# Mutational analysis of an antibody Fv against a YciI family protein

Target, a YciI family protein from an unclassified Luteococcus (possibly a single domain): MSKTYLLQYTYGDGDRMVVLEEHKAYMRELVERRVNVVAGAYGPDETPGAVFVLRAGSPDEVAALSDADPFHSGGFVAERWITEFIPMSGELVEQVKG

Starting Fv: VH: QVQLVQSGAEVKKPGASVKVSCKASGYDFTKSLVHWVRQAPGQGLEWMGRILLYNGNTKYAPRLQDRVTMTRDTSTSTVYMELSSLRSEDTAVYYCASYRYNSLYWGQGTTVTVSS VL: DVVMTQSPLSLPVTLGQPASISCKSSQSLLNSDGRTSLNWFQQRPGQSPRRLIYQVSKRSPGVPDRFSGSGSGTDFTLKISRVEAEDVGVYYCLQYHGYAQLFGQGTRLEIK

Modelled complex:
Amino acid sequence: MSKTYLLQYTYGDGDRMVVLEEHKAYMRELVERRVNVVAGAYGPDETPGAVFVLRAGSPDEVAALSDADPFHSGGFVAERWITEFIPMSGELVEQVKG
Amino acid sequence: QVQLVQSGAEVKKPGASVKVSCKASGYDFTKSLVHWVRQAPGQGLEWMGRILLYNGNTKYAPRLQDRVTMTRDTSTSTVYMELSSLRSEDTAVYYCASYRYNSLYWGQGTTVTVSS
Amino acid sequence: DVVMTQSPLSLPVTLGQPASISCKSSQSLLNSDGRTSLNWFQQRPGQSPRRLIYQVSKRSPGVPDRFSGSGSGTDFTLKISRVEAEDVGVYYCLQYHGYAQLFGQGTRLEIK
């Protein structure tokens, strides 16, 4: 049964933009598979990082998806967190549910 | 400790090829990306391309893309850069470099001399 | 292609005095996330390059606070508030906006 997860990154000071095209292609693939619900980067005044709202069956599946992300596999992610997310309210609750 | 150790100096004739190696140690080889950068004598730095070690995907500088090939061997933790159809203008020090989290690591450089 | 132009190309400076190096790009380096992809590198004589500044103004670990970076869009500056003897070398700006990386021509800093 599919659930919804938050995958969160903080980035190190490496040049992750050198794999940006590959990362974007990977994220588009995940949209087509109905895995990537919404993803975004933290604003420029924040600690560099991102949040990905993903549909997956387990935390281990999310870790595998993250391992294959060029931003992670290229060594640019300093820390990551995987947290089950239960959508409760908002304009888009039904679209975010697993 | 992260180290990038490159192969030794090479002397080549015009029209030949050279293959420079960069052996990585002290980290998970497949969780990194390696750049190649060269510097001709008295000149600035020129980015040649990079390889993502997880899957071997490459991007090359457009000026060099017809002549450069980058590969990796995960069993030996080694990255290779091969430059073909060498010209005298390719005489340079060739560096590999990799980011690991918050640090940039460089190899010691490999001098390639192209002369008749 | 994006063109990176540094000035000056040669910068003789008296010890203890400030130094300023300009880098201009032919295109904006602003990414869609609101961050700007510009680094500064230092190459001391006979050594491999090292990164001093990333994302315009952030100092790499171990870089003294006399080094600072600034700028936005297409115009960027590296400043050294008080030049010391170990600062001799060549300074490069590097853009990494998109897939290709391009260095500036370099600025050679020398002590007069």

The site spans the target's Gly12–Asp15 loop, the helix from Arg16 to Glu22, residues Ala41–Pro48, and a helix and loop within Asp67–Ala78. VH mainly covers this last segment, VL reaches Ala41–Pro48, and the two share Asp13–Val18. Antibody residues are labelled VH or VL and numbered sequentially along each chain. All structures and binding changes come from computation, not experiment.

## Round 1: VH His35Gly + Tyr54His + Tyr101Lys

Against the starting design, this variant loses heavily on predicted affinity. Originally, VH His35 contacts target Val18, VH Tyr54 lies against target Ala68 and Ser73, and VH Tyr101 forms a backbone hydrogen bond with target Gly75. The variant cannot be placed reliably, so lost packing is only a plausible cause.

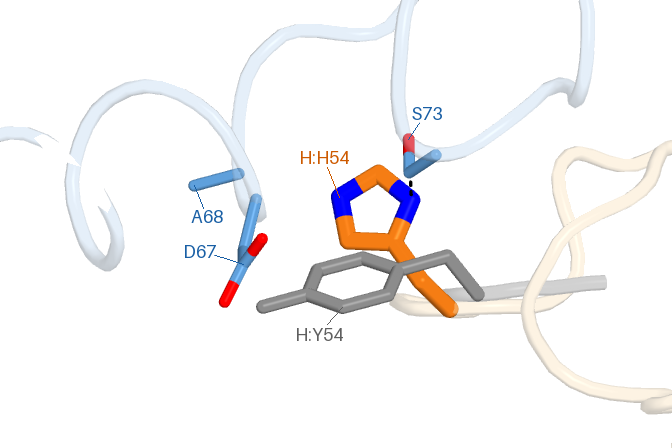
VH Tyr54His near target Asp67, Ala68 and Ser73, with the old side chain gray, the new one orange and target residues blue. Each close-up shows one of several predicted models, with close polar atoms joined by dashes; the description keeps to bonds found in a majority of the models.

## Round 2: VH Tyr99Ser + VL Arg35Lys

These mutations send predicted affinity sharply down, leaving the binding mode uncertain. VH Tyr99 normally covers target Gly14, Asp15 and Phe76, while VL Arg35 hydrogen-bonds to the backbone of target Tyr42, Gly43 and Glu46. Serine lacks the ring, and lysine keeps the charge but offers fewer hydrogen-bond donors; either could matter.

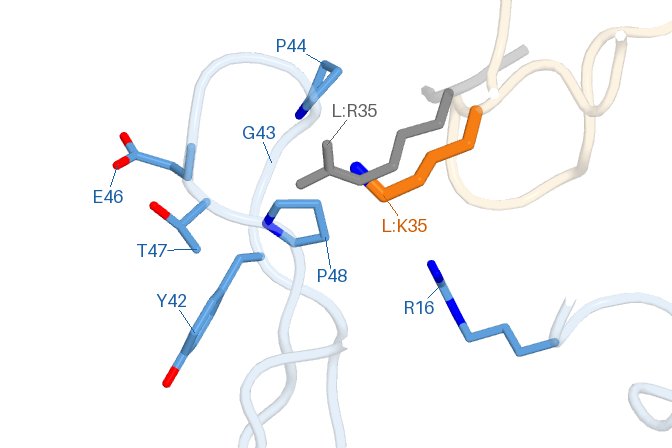
VL Arg35Lys, overlaid on the earlier pose, near target Arg16 and Tyr42–Pro48.

## Round 3: VH Leu52Ser + Arg100Asp

For this pair, the computed verdict is strongly unfavorable. In the current lead, VH Leu52 rests against target Pro70 and VH Arg100 only grazes target Gly75. No dependable pose emerges, but losing a hydrophobic contact and reversing a CDR-H3 charge are both possible costs.

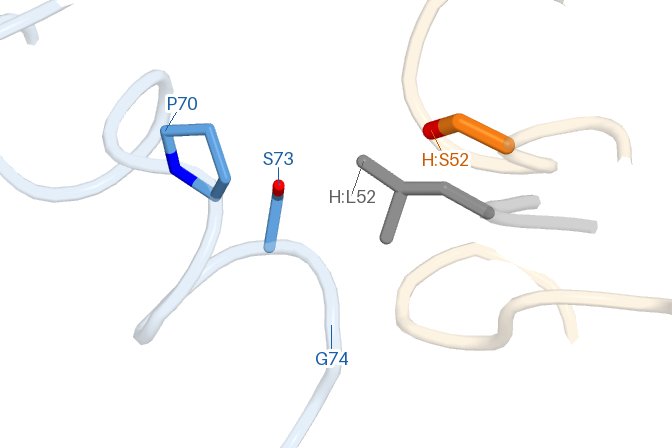
VH Leu52Ser near target Pro70, Ser73 and Gly74.

## Round 4: VH Lys31Glu + Leu52Ile

If we introduce these mutations, we expect much looser binding, with no trustworthy pose. VH Lys31 sits lightly against target Asp67 and His72–Gly75, so glutamate might be repelled by Asp67. Isoleucine keeps VH position 52 hydrophobic but branches closer to the backbone, which may fit target Pro70 less well.

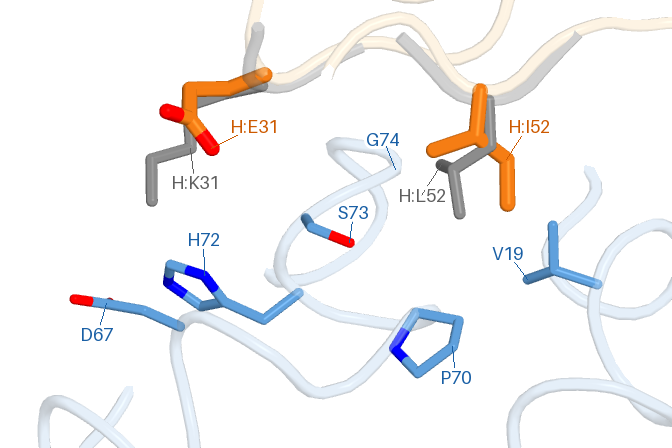
VH Lys31Glu + Leu52Ile, overlaid on the earlier pose, near target Asp67, Pro70 and His72–Gly74.

## Round 5: VH Lys31Glu + Leu33Ile

Modelled with the target, this variant appears a far weaker binder, again of uncertain placement. VH Leu33 ordinarily touches target Val18 and Phe76 and makes a backbone hydrogen bond with target Gly74. VH Lys31Glu is common to this loss and the previous one, making it a suspect, although neither isoleucine is cleared.

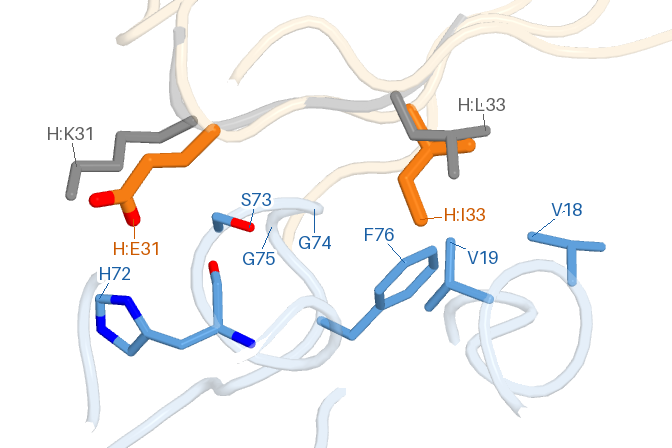
VH Leu33Ile + Lys31Glu, overlaid on the earlier pose, near target Val18, Val19 and His72–Phe76.

## Round 6: VL Asn31Trp + Pro61Val

With these mutations in place, predicted binding stays about level, and the current lead is retained. VL Trp31 contacts target Met17, as asparagine does, so the larger ring finds no new partner. VL Val61 loses proline's marginal contact with target Asp13. Elsewhere, VL Ser37 gains a hydrogen bond to target Asp15 while VL Gln101 leaves target Val18.

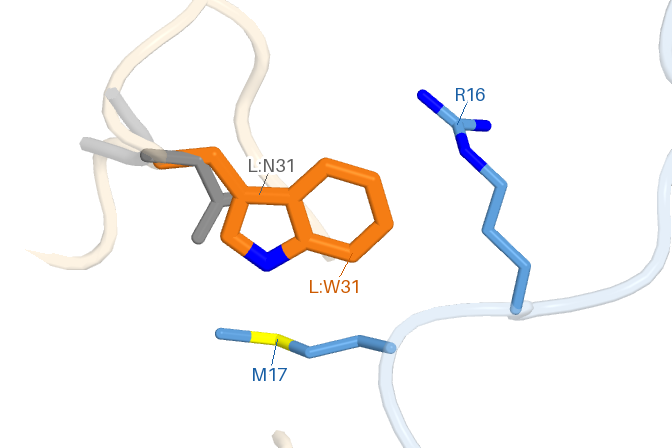
VL Asn31Trp near target Arg16 and Met17.

## Round 7: VH Tyr99Gln + Asn102Ile

Against the current lead, this variant loses substantially on predicted affinity and cannot be positioned with confidence. Glutamine removes the VH Tyr99 ring beside target Phe76. Isoleucine has no polar side-chain group with which to reproduce the hydrogen bond from VH Asn102 to the target Asp13 backbone.

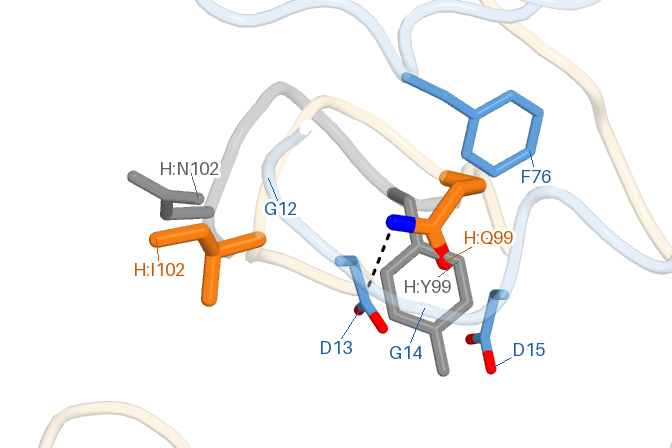
VH Tyr99Gln + Asn102Ile near target Gly12–Asp15 and Phe76.

## Round 8: VH Ser103Gly + VL Asp33Glu

Predicted affinity goes up with this pair, which is carried forward in a new lead. VH Gly103 makes a backbone hydrogen bond to target Asp13, which serine only brushes. VL Glu33 keeps aspartate's salt bridge with target Arg16 and also reaches target Ala41. Added flexibility and added length may each help.

Nearby, VH Tyr101 gains contact with target Ala78 and VL Ser37 bonds to target Asp15. However, VH Leu33 and His35 leave target Val18, and VH Tyr99 leaves Asp15.

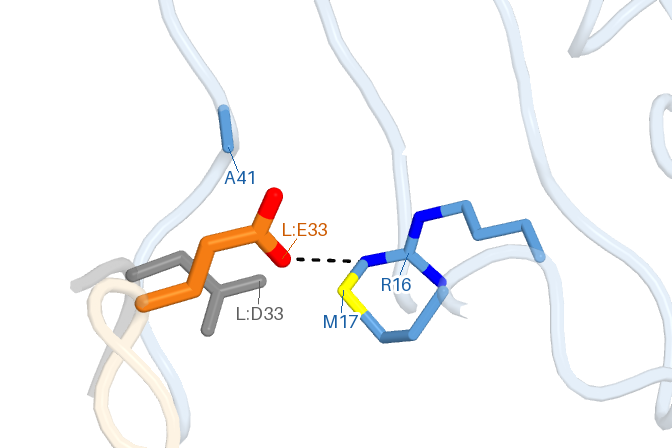
VL Asp33Glu near target Arg16, Met17 and Ala41.

## Round 9: VH Ser32Arg + Tyr54Thr + VL Gly98Ser

The computed verdict on this trio is strongly unfavorable, and its pose is unresolved. In the current lead, VH Ser32 shares a backbone hydrogen bond with target Ser73, VH Tyr54 covers target Asp67, Ala68 and Ser73, and VL Gly98 skirts target Met17 and Val18. Arginine and serine could crowd these approaches, while threonine offers less surface than tyrosine.

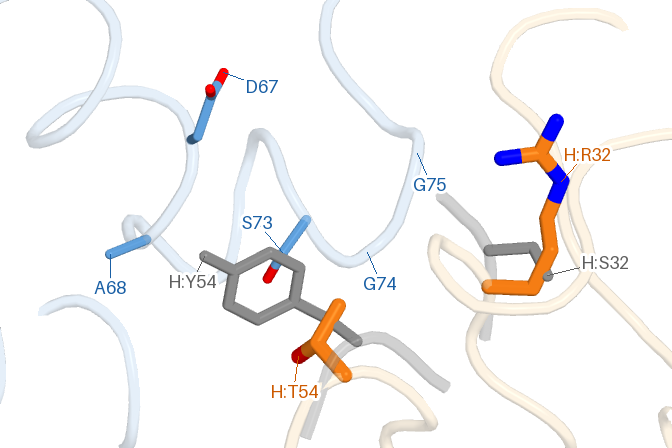
VH Ser32Arg + Tyr54Thr near target Asp67, Ala68 and Ser73–Gly75.

## Round 10: VH Asn57Ser + Tyr99His + VL Tyr99Asp

If we introduce these mutations, we expect tighter binding, and all three enter the current lead. VH Ser57 turns a glancing contact with target Glu22 into a hydrogen bond. VH His99 keeps a ring against target Phe76 and exchanges target Gly14 for Gly75. VL Asp99 gives up tyrosine's faint contact with target Val18.

VH Leu33 and His35 return to Val18 and VH Asn102 regains its bond to the target Asp13 backbone, although Leu33 loses its bond to target Gly74. No single mutation can be credited.

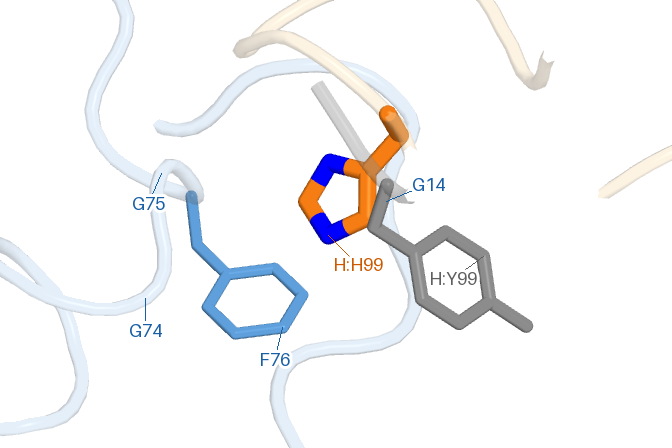
VH Tyr99His near target Gly14 and Gly74–Phe76.

## Round 11: VH Arg100Tyr + Asn102Ala

This variant is modelled as a far weaker binder, without a reliable pose. VH Arg100 has little contact with target Gly75 to lose, whereas alanine removes the VH Asn102 amide beside target Asp13. That loss is a plausible explanation, though the new tyrosine could also disturb the loop.

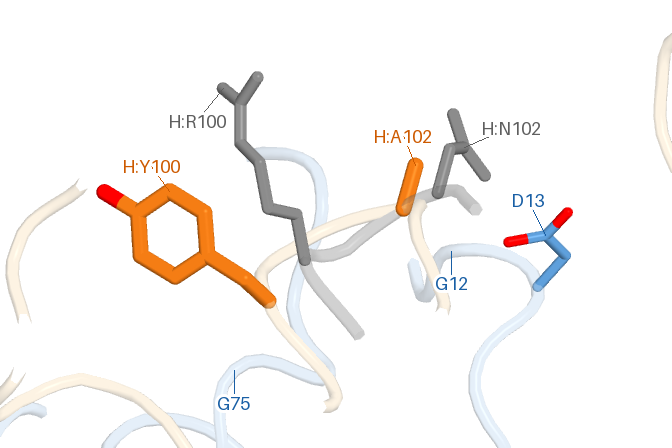
VH Asn102Ala + Arg100Tyr near target Gly12, Asp13 and Gly75.

## Round 12: VH Leu52Glu + Tyr54Arg

With these mutations in place, predicted binding falls steeply. VH Glu52 trades packing against target Pro70 for a hydrogen bond to target Ser73, while VH Arg54 keeps tyrosine's partners. VH Leu33, His35 and Arg50 all lose interactions with target Val18, despite new contacts from VH Leu33 and Tyr101 elsewhere. Placing charges at this packed surface may be the cost.

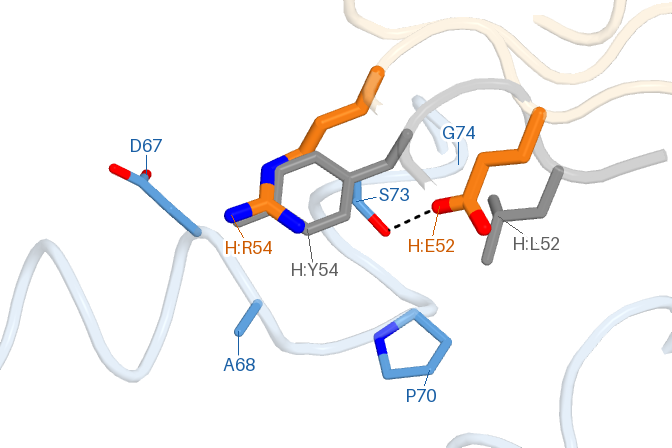
VH Tyr54Arg + Leu52Glu near target Asp67, Ala68, Pro70, Ser73 and Gly74.

## Round 13: VH Tyr101Glu + VL Gln101Ala

Against the current lead, this variant wins on predicted affinity, and both mutations are kept. VH Glu101 preserves tyrosine's backbone hydrogen bonds with target Asp13 and Gly75 and its contact with target Ala78, suggesting that the ring is dispensable. VL Ala101 loses glutamine's contact with target Val18. These contacts do not explain the gain.

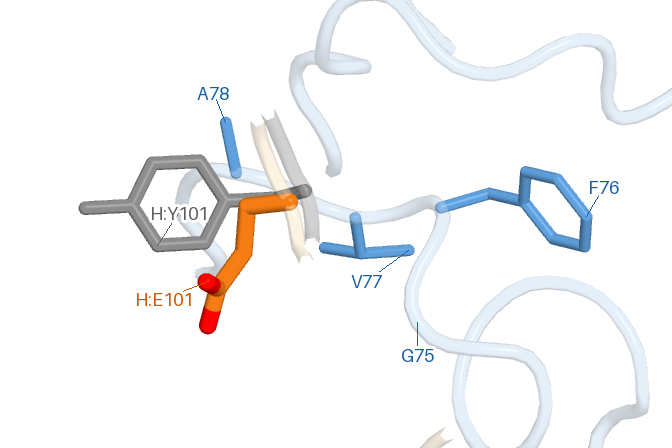
VH Tyr101Glu near target Gly75–Ala78.

## Round 14: VH His99Asn + Asn102Met

Predicted affinity goes down with this pair. VH Asn99 still touches target Phe76 but loses target Gly75. VH Met102 lies against target Gly12 and Asp13 without asparagine's hydrogen bond, and the added packing apparently fails to compensate.

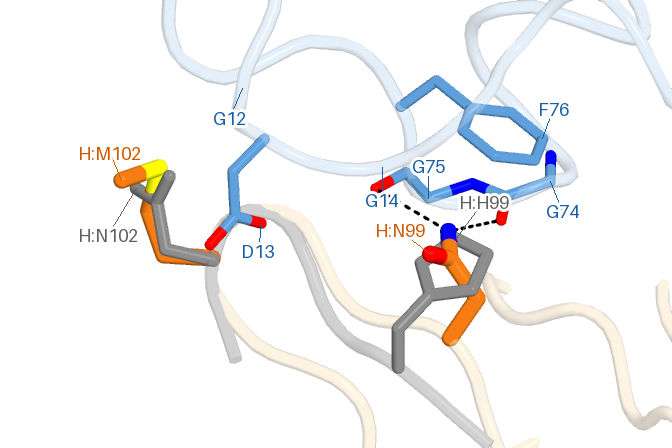
VH His99Asn + Asn102Met near target Gly12–Gly14 and Gly74–Phe76.

## Round 15: VH Arg100Thr + Gly103Asp

The computed verdict here is neutral, so the current lead stands. VH Thr100 remains peripheral, near target Gly14 and Gly75, and VH Asp103 loses glycine's hydrogen bond to target Asp13. Several other VH interactions disappear, perhaps offset by new VL contacts with target Asp13, Met17 and Val18.

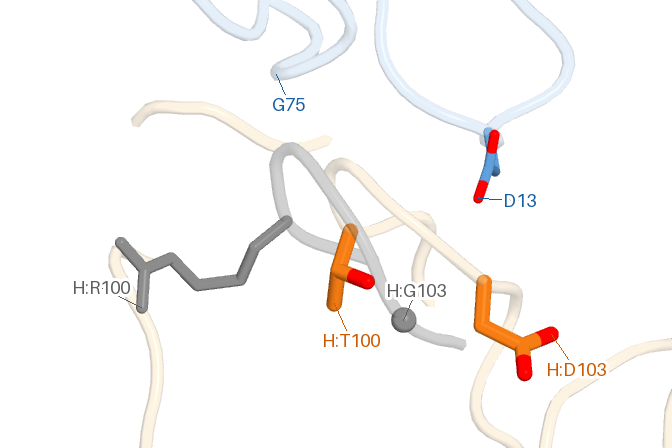
VH Arg100Thr + Gly103Asp near target Asp13 and Gly75.

## Final design and target preferences

The best design is the round 13 variant: VH: QVQLVQSGAEVKKPGASVKVSCKASGYDFTKSLVHWVRQAPGQGLEWMGRILLYNGSTKYAPRLQDRVTMTRDTSTSTVYMELSSLRSEDTAVYYCASHRENGLYWGQGTTVTVSS VL: DVVMTQSPLSLPVTLGQPASISCKSSQSLLNSEGRTSLNWFQQRPGQSPRRLIYQVSKRSPGVPDRFSGSGSGTDFTLKISRVEAEDVGVYYCLQYHGDAALFGQGTRLEIK

It carries VH Asn57Ser + Tyr99His + Tyr101Glu + Ser103Gly and VL Asp33Glu + Tyr99Asp + Gln101Ala. Its predicted binding is far stronger than the starting design's, with moderate confidence in the interface.

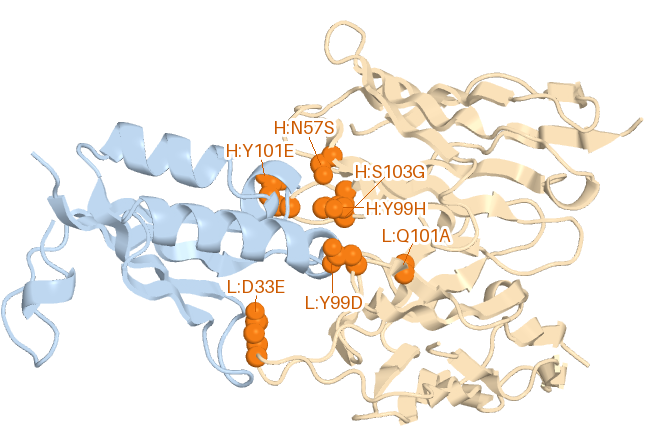
The final complex, with the target pale blue, the Fv pale orange and mutated side chains as orange spheres.

Because mutations come in groups, preferences at individual positions are inferences. The predictions favor VH Leu33 and His35 against target Val18, VH Leu52 against target Pro70, VH Tyr54 over target Asp67, Ala68 and Ser73, and a ring at VH position 99 beside target Phe76.

They also favor polar partners: VH Asn102, VH Gly103 and VL Arg51 around target Asp13, VH Arg50 and Ser57 at target Glu22, VL Glu33 at target Arg16, and VL Arg35 along the target's Gly43–Glu46 backbone. VH Glu101 fits with its backbone bonds intact, while VL positions 31 and 61 appear tolerant.

The predictions argue against glutamate at VH position 31, replacing VH Leu52 or Tyr54, removing the ring at VH position 99, and putting a nonpolar side chain at VH position 102.